# A helical minibinder against a DUF4200 protein

The binder covers a long helical stretch of a DUF4200 domain-containing protein from Adineta steineri, where leucine, isoleucine and phenylalanine side chains lie among polar and charged ones. The 69-residue design has two helices joined by a loop. All structures and effects here are computer predictions, not measurements.

Target: MVFDKSWQWSIHEDHLLKKNQKNTLCHTESNSCSNQLLTDIDRSWIITHMQNRRRERKSLQDYLRKNHEIFTLQYTLNVKRNEIERLENHLREEERLLIKSEKNIAEDLILFDQFLDVSNRNASDAASRADEESRKKEE

Starting design: SESEKFKELYSSFASHIQPSLDEVSELAEISGYSDDFLKMVKTYIAILKIAKKQFKKNLAIIEEAERLS

Structure prediction before any mutation:
Amino acid sequence: MVFDKSWQWSIHEDHLLKKNQKNTLCHTESNSCSNQLLTDIDRSWIITHMQNRRRERKSLQDYLRKNHEIFTLQYTLNVKRNEIERLENHLREEERLLIKSEKNIAEDLILFDQFLDVSNRNASDAASRADEESRKKEE
Amino acid sequence: SESEKFKELYSSFASHIQPSLDEVSELAEISGYSDDFLKMVKTYIAILKIAKKQFKKNLAIIEEAERLS
């Protein structure tokens, strides 16, 4: 679509140039010197007009190239923003899991201490009861 | 029996801890975690090994006491 529009614009511009060319063909009966001067001015106008069209086409090409570069950069920025968001979400989830694991370990350490306390008391109590029974048997 | 009640206590403790131990052990094998987290995991596992060793000592004391009575 864009390339078809650029091609059609060039054809349209050529049509306008041909129309202006017809307007510059004047009959020269009155003043040969004046008519030749007008012919020289028309030739200069045509050359200047064609050079202005070339500058306009180059400017249009620069405009389209710049817009394509801007679009490419915007697309790349969008991709990078989405990647950063994905990585940030992953980092937040890892941090949440780490904090949860630290909490669970802290709670388990409390349970370890309680288990050791109970375990040591049960063993000490059993040893004391066995010693008392042995003392009673000797009597 | 006192030794069977003591084994049940250890079994209850181990069952309560096992989900946390499995989760922590799995996380320790994943690369990319900080050195501080991995050190904490190693310390936690070392404390578990100490608790298991102390349980074995206490069980032996209780079993000997049962044999003497």
């Amino acid at each position: 679509m864009v390339f078809d529009k650029s091609w059609q614009w060039s054809i349209h511009e050529d049509h306008l140039l041909k129309k202006n060319q017809k307007n510059t063909l004047c009959h020269t009966e009155s003043n040969s010197c004046s008519n030749q001067l007008l012919t020289d001015i028309d030739r200069s106008w045509i050359i200047t007009h064609m050079q202005n069209r070339r500058r306009e086409r180059k400017s249009l090409q620069d405009y389209l190239r710049k817009n394509h570069e801007i679009f490419t950069l915007q697309y790349t920025l969008n991709v990078k923003r989405n990647e950063i968001e994905r990585l940030e979400n992953h980092l937040r989830e890892e941090e949440r899991l780490l904090i949860k694991s630290e909490k669970n370990i802290a709670e388990d350490l409390i349970l370890f201490d309680q288990f050791l306390d109970v375990s040591n008391r049960n063993a000490s109590d059993a040893a004391s009861r066995a010693d008392e029974e042995s003392r009673k048997k000797e009597e | 029996s006192e030794s069977e009640k003591f084994k049940e206590l250890y079994s209850s403790f181990a069952s309560h801890i096992q989900p946390s131990l499995d989760e922590v052990s799995e996380l320790a094998e994943i690369s990319g975690y900080s050195d501080d987290f991995l050190k904490m995991v190693k310390t936690y596992i070392a404390i578990l090994k100490i608790a298991k060793k102390q349980f074995k000592k206490n069980l032996a004391i209780i079993e000997e006491a049962e044999r003497l009575s």

Below, residues numbered 90 or higher are the target's, and lower numbers are the binder's.

## 1. I17L, Y44L, I47F, N58Y

Together these substitutions are expected to hurt. Originally, Ile17, Tyr44 and Ile47 surround Phe112, Tyr44 hydrogen-bonds to Asp108, and Asn58 bonds to Ser119 and Asn120. The model cannot place the mutant reliably, and no single substitution can be blamed.

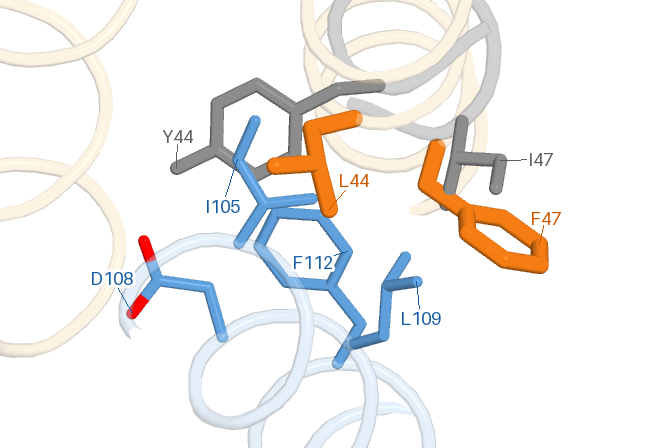
Y44L and I47F laid onto the earlier pose near Ile105, Asp108, Leu109 and Phe112, with old side chains gray, new ones orange and target residues blue. Only one of the repeated predictions is pictured each time, with dashes for its possible hydrogen bonds; the text goes by what most predictions agree on, which may be fewer bonds.

## 2. Y44Q

The Y44Q mutant is predicted to bind worse. In helix 2, Tyr44 lies against Ile105 and Phe112 while bonding to Asp108. Glutamine can hydrogen-bond but lacks the ring's broad surface, which may explain why its pose is uncertain.

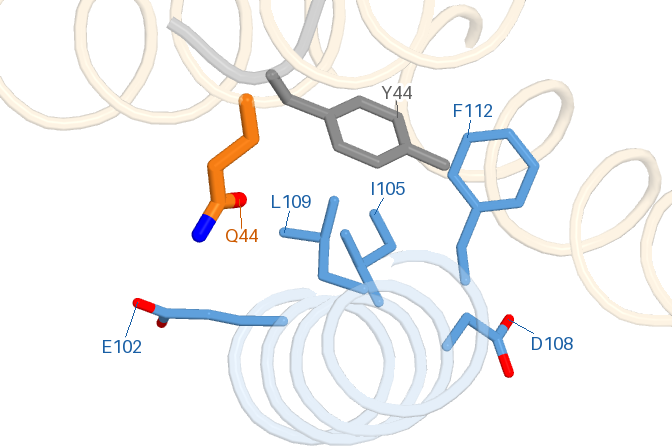
Y44Q near Ile105, Asp108, Leu109 and Phe112.

## 3. I17A

Alanine at position 17 is less likely to bind, by the model. Ile17 reaches from helix 1 to Asp108 and Phe112. A lone methyl group probably leaves that space underfilled, and no dependable pose emerges.

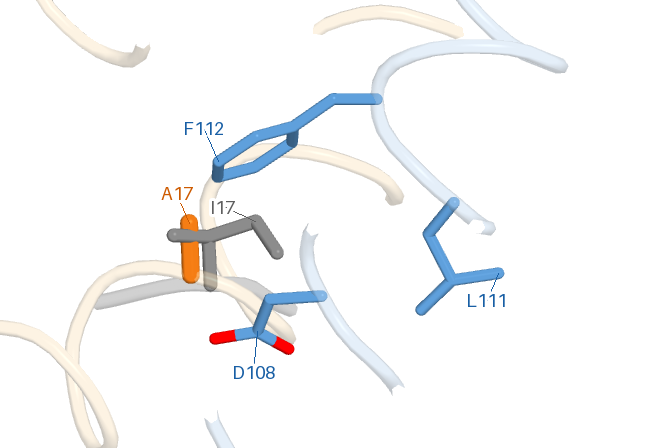
I17A with Asp108, Leu111 and Phe112.

## 4. F6S

F6S is expected to help. Phe6, early in helix 1, touches Ser119 and Asn122, whereas serine makes no lasting contact. Farther along, Ile61 gains Ala127. The bulky ring may suit this polar patch poorly, and removing it may let the helices settle. Ser6 enters the working design.

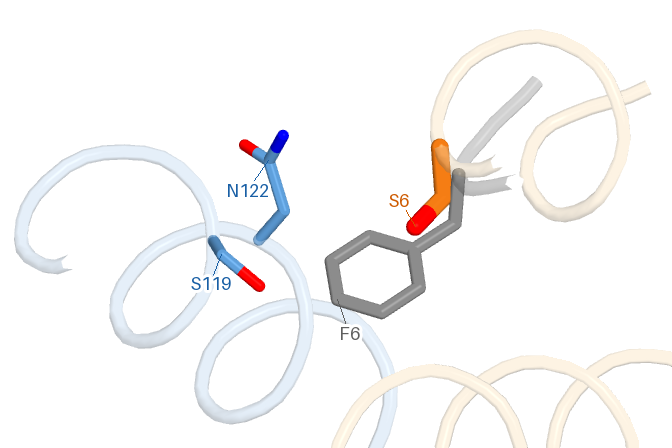
F6S beside Ser119 and Asn122.

## 5. I17E

With I17E, predicted binding is far worse. Ile17 rests against Asp108, so glutamate would bring like charges together and remove hydrophobic bulk. Both effects could contribute to the loss of a reliable pose.

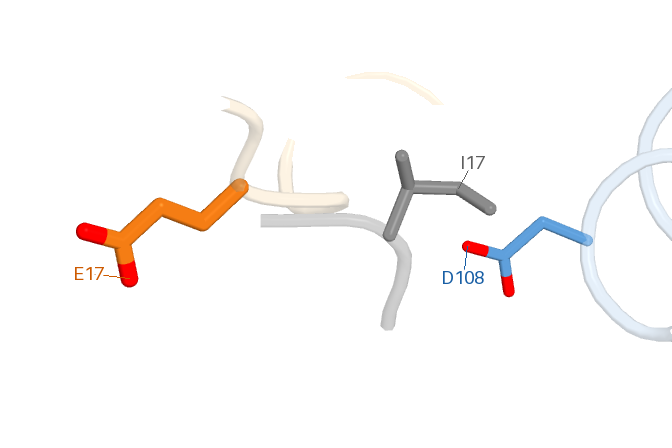
I17E laid onto the earlier pose beside Asp108.

## 6. H16N, I17V, N58Q, I61H

This mutant is much less likely to bind, by the model. It alters helix 1 where His16 meets Leu111 and Ile17 meets Asp108. In helix 2 it lengthens the hydrogen-bonding Asn58 and puts a polar ring where Ile61 covers Ala123 and Ala127. The pose becomes uncertain, and the causes cannot be separated.

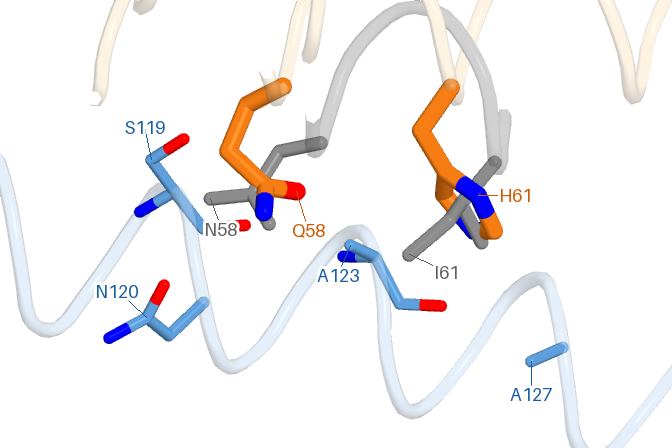
N58Q and I61H laid onto the earlier pose near Ser119, Asn120, Ala123 and Ala127.

## 7. F13Y, M40Y, I47W, Q54D

These four are expected to hurt badly. Phe13 sits against Leu111, Phe112 and Phe115, Met40 against Glu102 and Ile105, and Ile47 against Leu109 and Phe112. Larger replacements may crowd these sites, while aspartate may fall short of Gln54's bonding partner, Asn120. No trustworthy pose is available to check either idea.

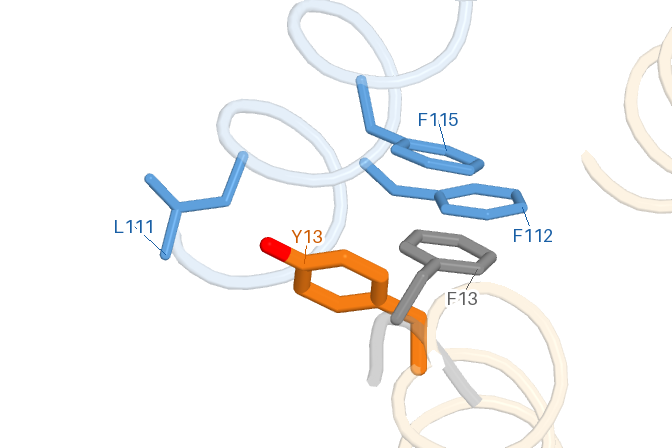
F13Y among Leu111, Phe112 and Phe115.

## 8. T43Q

T43Q leaves predicted binding about the same. Neither residue holds a consistent target contact from this helix 2 position, although neighboring contacts with Phe112 shift. Thr43 stays.

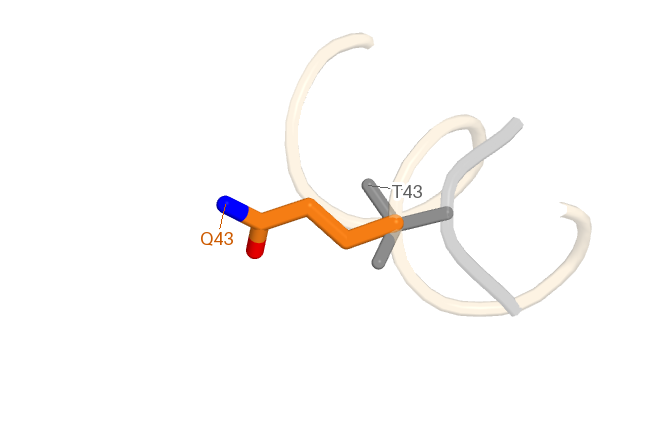
T43Q, with no target residue close enough to draw.

## 9. Y33H

The model finds Y33H about as likely to bind as the working design. This loop position trades tyrosine's contact with Leu98 for a histidine hydrogen bond to Glu94, apparently an even exchange. It is not carried forward.

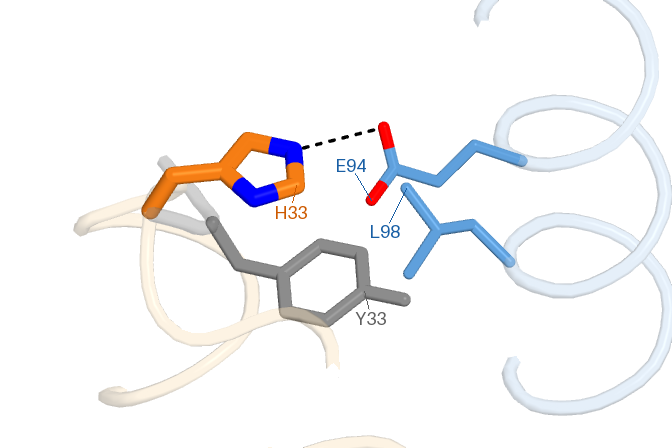
Y33H with Glu94 and Leu98.

## 10. L27A, N58Q, I61V, A65L

The combination is predicted to bind far worse. Leu27 only grazes Leu97 and Ser101, but the other substitutions reshape the part of helix 2 facing Ser119, Asn120 and the target's alanines. Glutamine may misplace Asn58's hydrogen bonds, and leucine may crowd Ala126. These remain guesses, since the mutant has no settled pose.

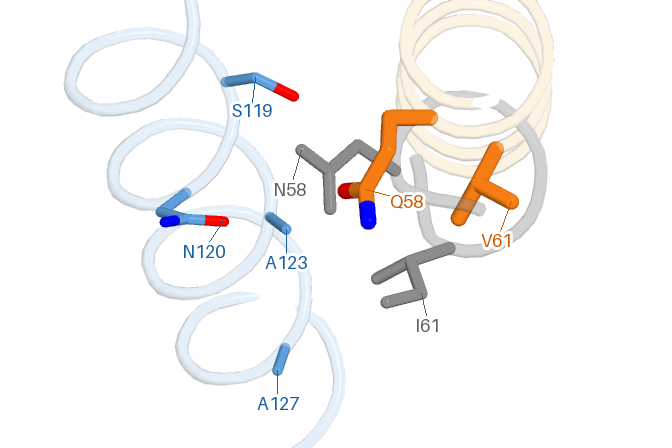
N58Q and I61V near Ser119, Asn120, Ala123 and Ala127.

## 11. M40L

M40L is expected to make little difference. Leucine keeps methionine's hydrophobic contact with Ile105 but loses Glu102, which suggests that the latter is dispensable. The working design keeps Met40.

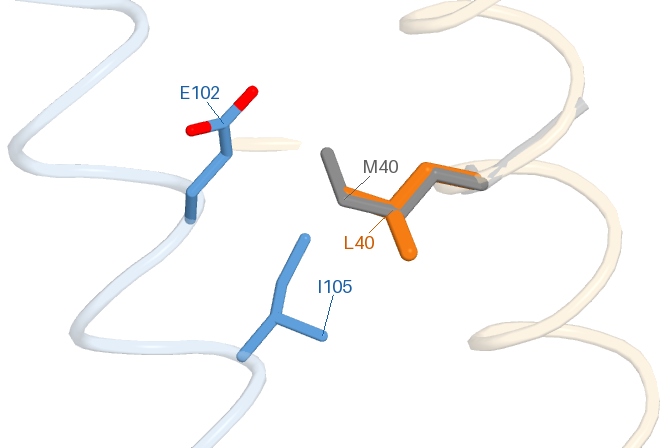
M40L beside Glu102 and Ile105.

## 12. E23D, I47S, F55L, L68I

Predicted binding is much worse with this set. The shorter Asp23 loses the salt bridge to Lys100. Ser47 gives up Phe112 and only brushes Leu109, while Leu55 meets Leu116 instead of Phe115. Ile68 does rest on Ala130, but Tyr10 also loses Phe115. Thinner coverage of the hydrophobic center is a plausible cause, though no substitution is isolated.

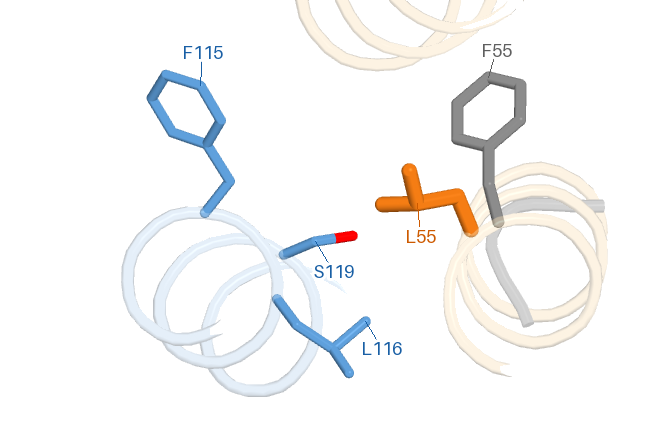
F55L near Phe115, Leu116 and Ser119.

## 13. E2D, S20R, G32P, Y33F

This mutant is more likely to bind, by the model. In helix 1, Arg20 replaces serine's hydrogen bond to Asp108 with a salt bridge and reaches Asn104, while His16 gains a bond to Asp108. Asp2 preserves the salt bridge to Arg129. In the loop, neither Pro32 nor Phe33 holds a target contact, so Tyr33's contact with Leu98 is lost. The new charge pairing is an attractive explanation, but credit belongs to the group, and all four join the working design.

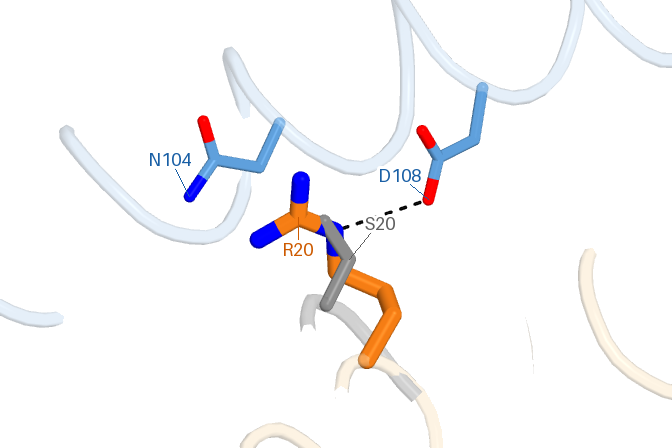
S20R with Asn104 and Asp108.

## 14. F13M, H16L, F37L, I61N

These substitutions are expected to hurt greatly. They remove the Phe13 ring from Phe112 and Phe115, the His16 bond to Asp108, and the Phe37 ring from the patch between Leu98 and Ile105. They also put a polar group against Ala123. Any of these could contribute to the model's failure to place the binder.

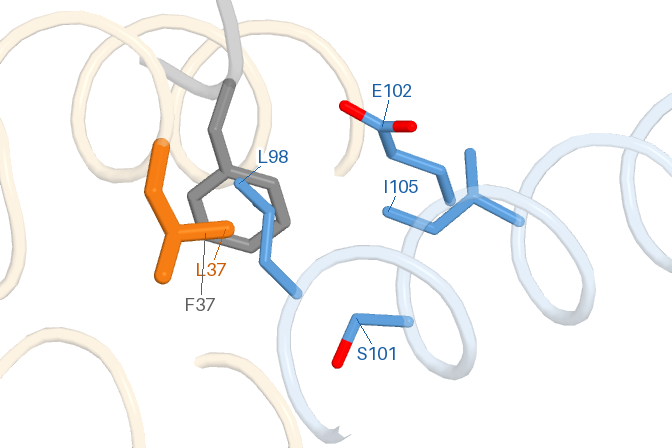
F37L near Leu98, Ser101, Glu102 and Ile105.

## 15. F55I

F55I alone is predicted to bind far worse. Phe55, in helix 2, contacts Phe115, but isoleucine only skims Leu116 and Ser119, and Gln54 loses its bond to Asn120. Leucine also missed Phe115 in mutant 12, so this site seems to need the ring's reach or flat shape.

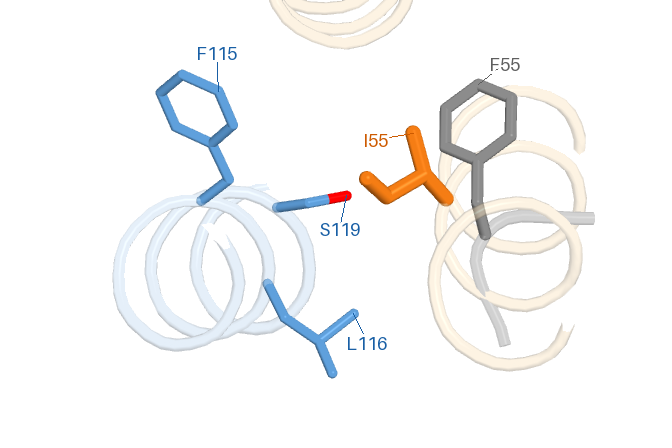
F55I with Phe115, Leu116 and Ser119.

## 16. L48A

Predicted binding hardly moves with L48A. Alanine still touches Phe112 from helix 2, so leucine's extra length appears to add little. Leu48 is retained.

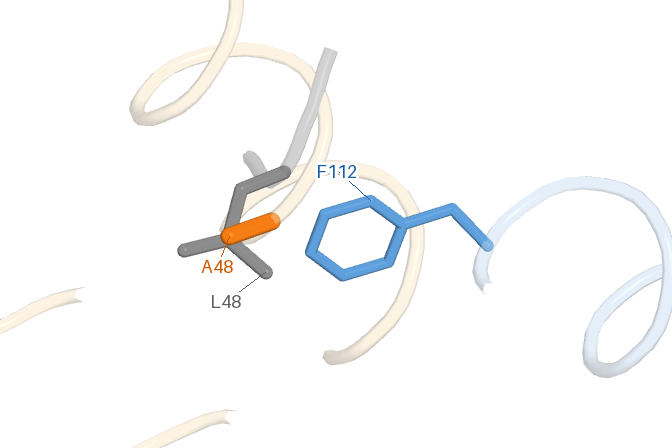
L48A beside Phe112.

## 17. M40I

M40I is predicted to bind better. Isoleucine keeps Glu102 and Ile105 and adds Ser101. The nearby loop also engages, with Pro32 meeting Leu91 and Glu94 and Phe33 meeting Glu94, although some contacts elsewhere fade. Since leucine was neutral, branching close to the backbone may be what seats this end of helix 2. Ile40 enters the working design.

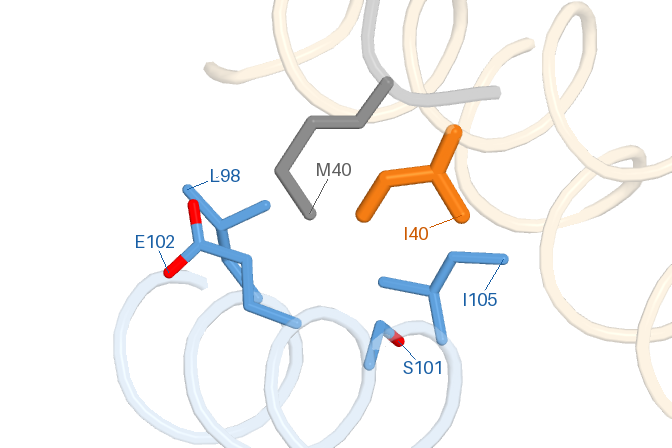
M40I with Leu98, Ser101, Glu102 and Ile105.

## 18. D36S, F37Y, I40M, K49R

The mutant is about as likely to bind as the working design, by the model. Ser36 makes less contact with Leu98 than aspartate did. Tyr37 loses Leu97 but bonds to the Leu98 backbone, Met40 keeps isoleucine's partners, and position 49 stays clear of the target. The new hydrogen bond may offset the return to methionine and the loop's lost contacts. None of the four is kept.

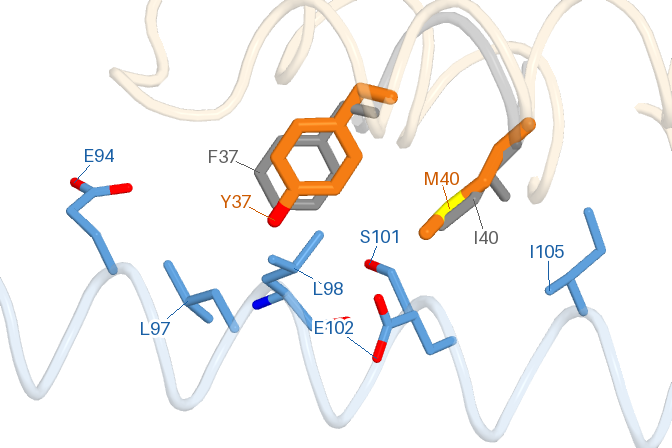
F37Y and I40M near Leu97, Leu98, Ser101, Glu102 and Ile105.

## The resulting design

Mutant 17 is the best overall, carrying E2D, F6S, S20R, G32P, Y33F and M40I. It is predicted to bind far better than the starting design, and its modelled interface is confident.

Final design: SDSEKSKELYSSFASHIQPRLDEVSELAEISPFSDDFLKIVKTYIAILKIAKKQFKKNLAIIEEAERLS

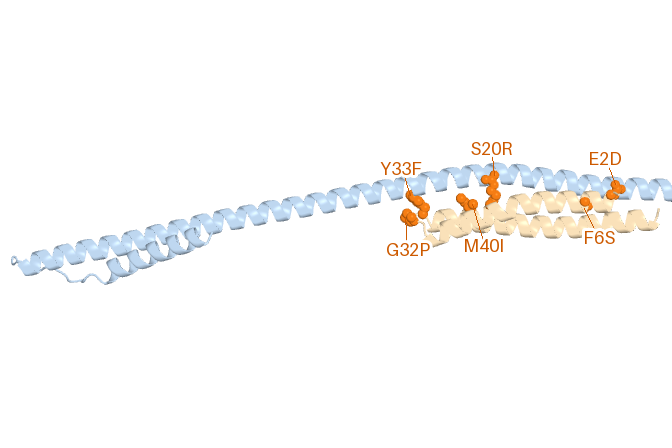
The final complex, with the target pale blue, the binder pale orange and side chains that differ from the start as orange spheres.

## What this target wants

The predictions favor hydrophobic coverage from Leu98 to Leu116, supplied by Phe13, Phe37, Ile40, Tyr44 and Ile47. Single substitutions support isoleucine at 17 and 40, tyrosine at 44 and phenylalanine at 55, although Phe55 shows no direct contact in the final model. Position 6 does better with a small polar side chain than with phenylalanine.

Polar partners complete the modelled interface. His16, Arg20 and Tyr44 bond to Asp108, Gln54 to Asn120, and Asn58 to Ser119 and Asn120, while Asp2 pairs with Arg129. The loop's Pro32 and Phe33 cover Leu91 and Glu94. Apart from Tyr44, these residues were changed only in combinations, so their individual worth is less certain.

The predictions argue against alanine or an acid at 17, against removing the rings at 44 and 55, and against reshaping several central contacts at once. Positions 33, 43 and 48 tolerate the single changes tried.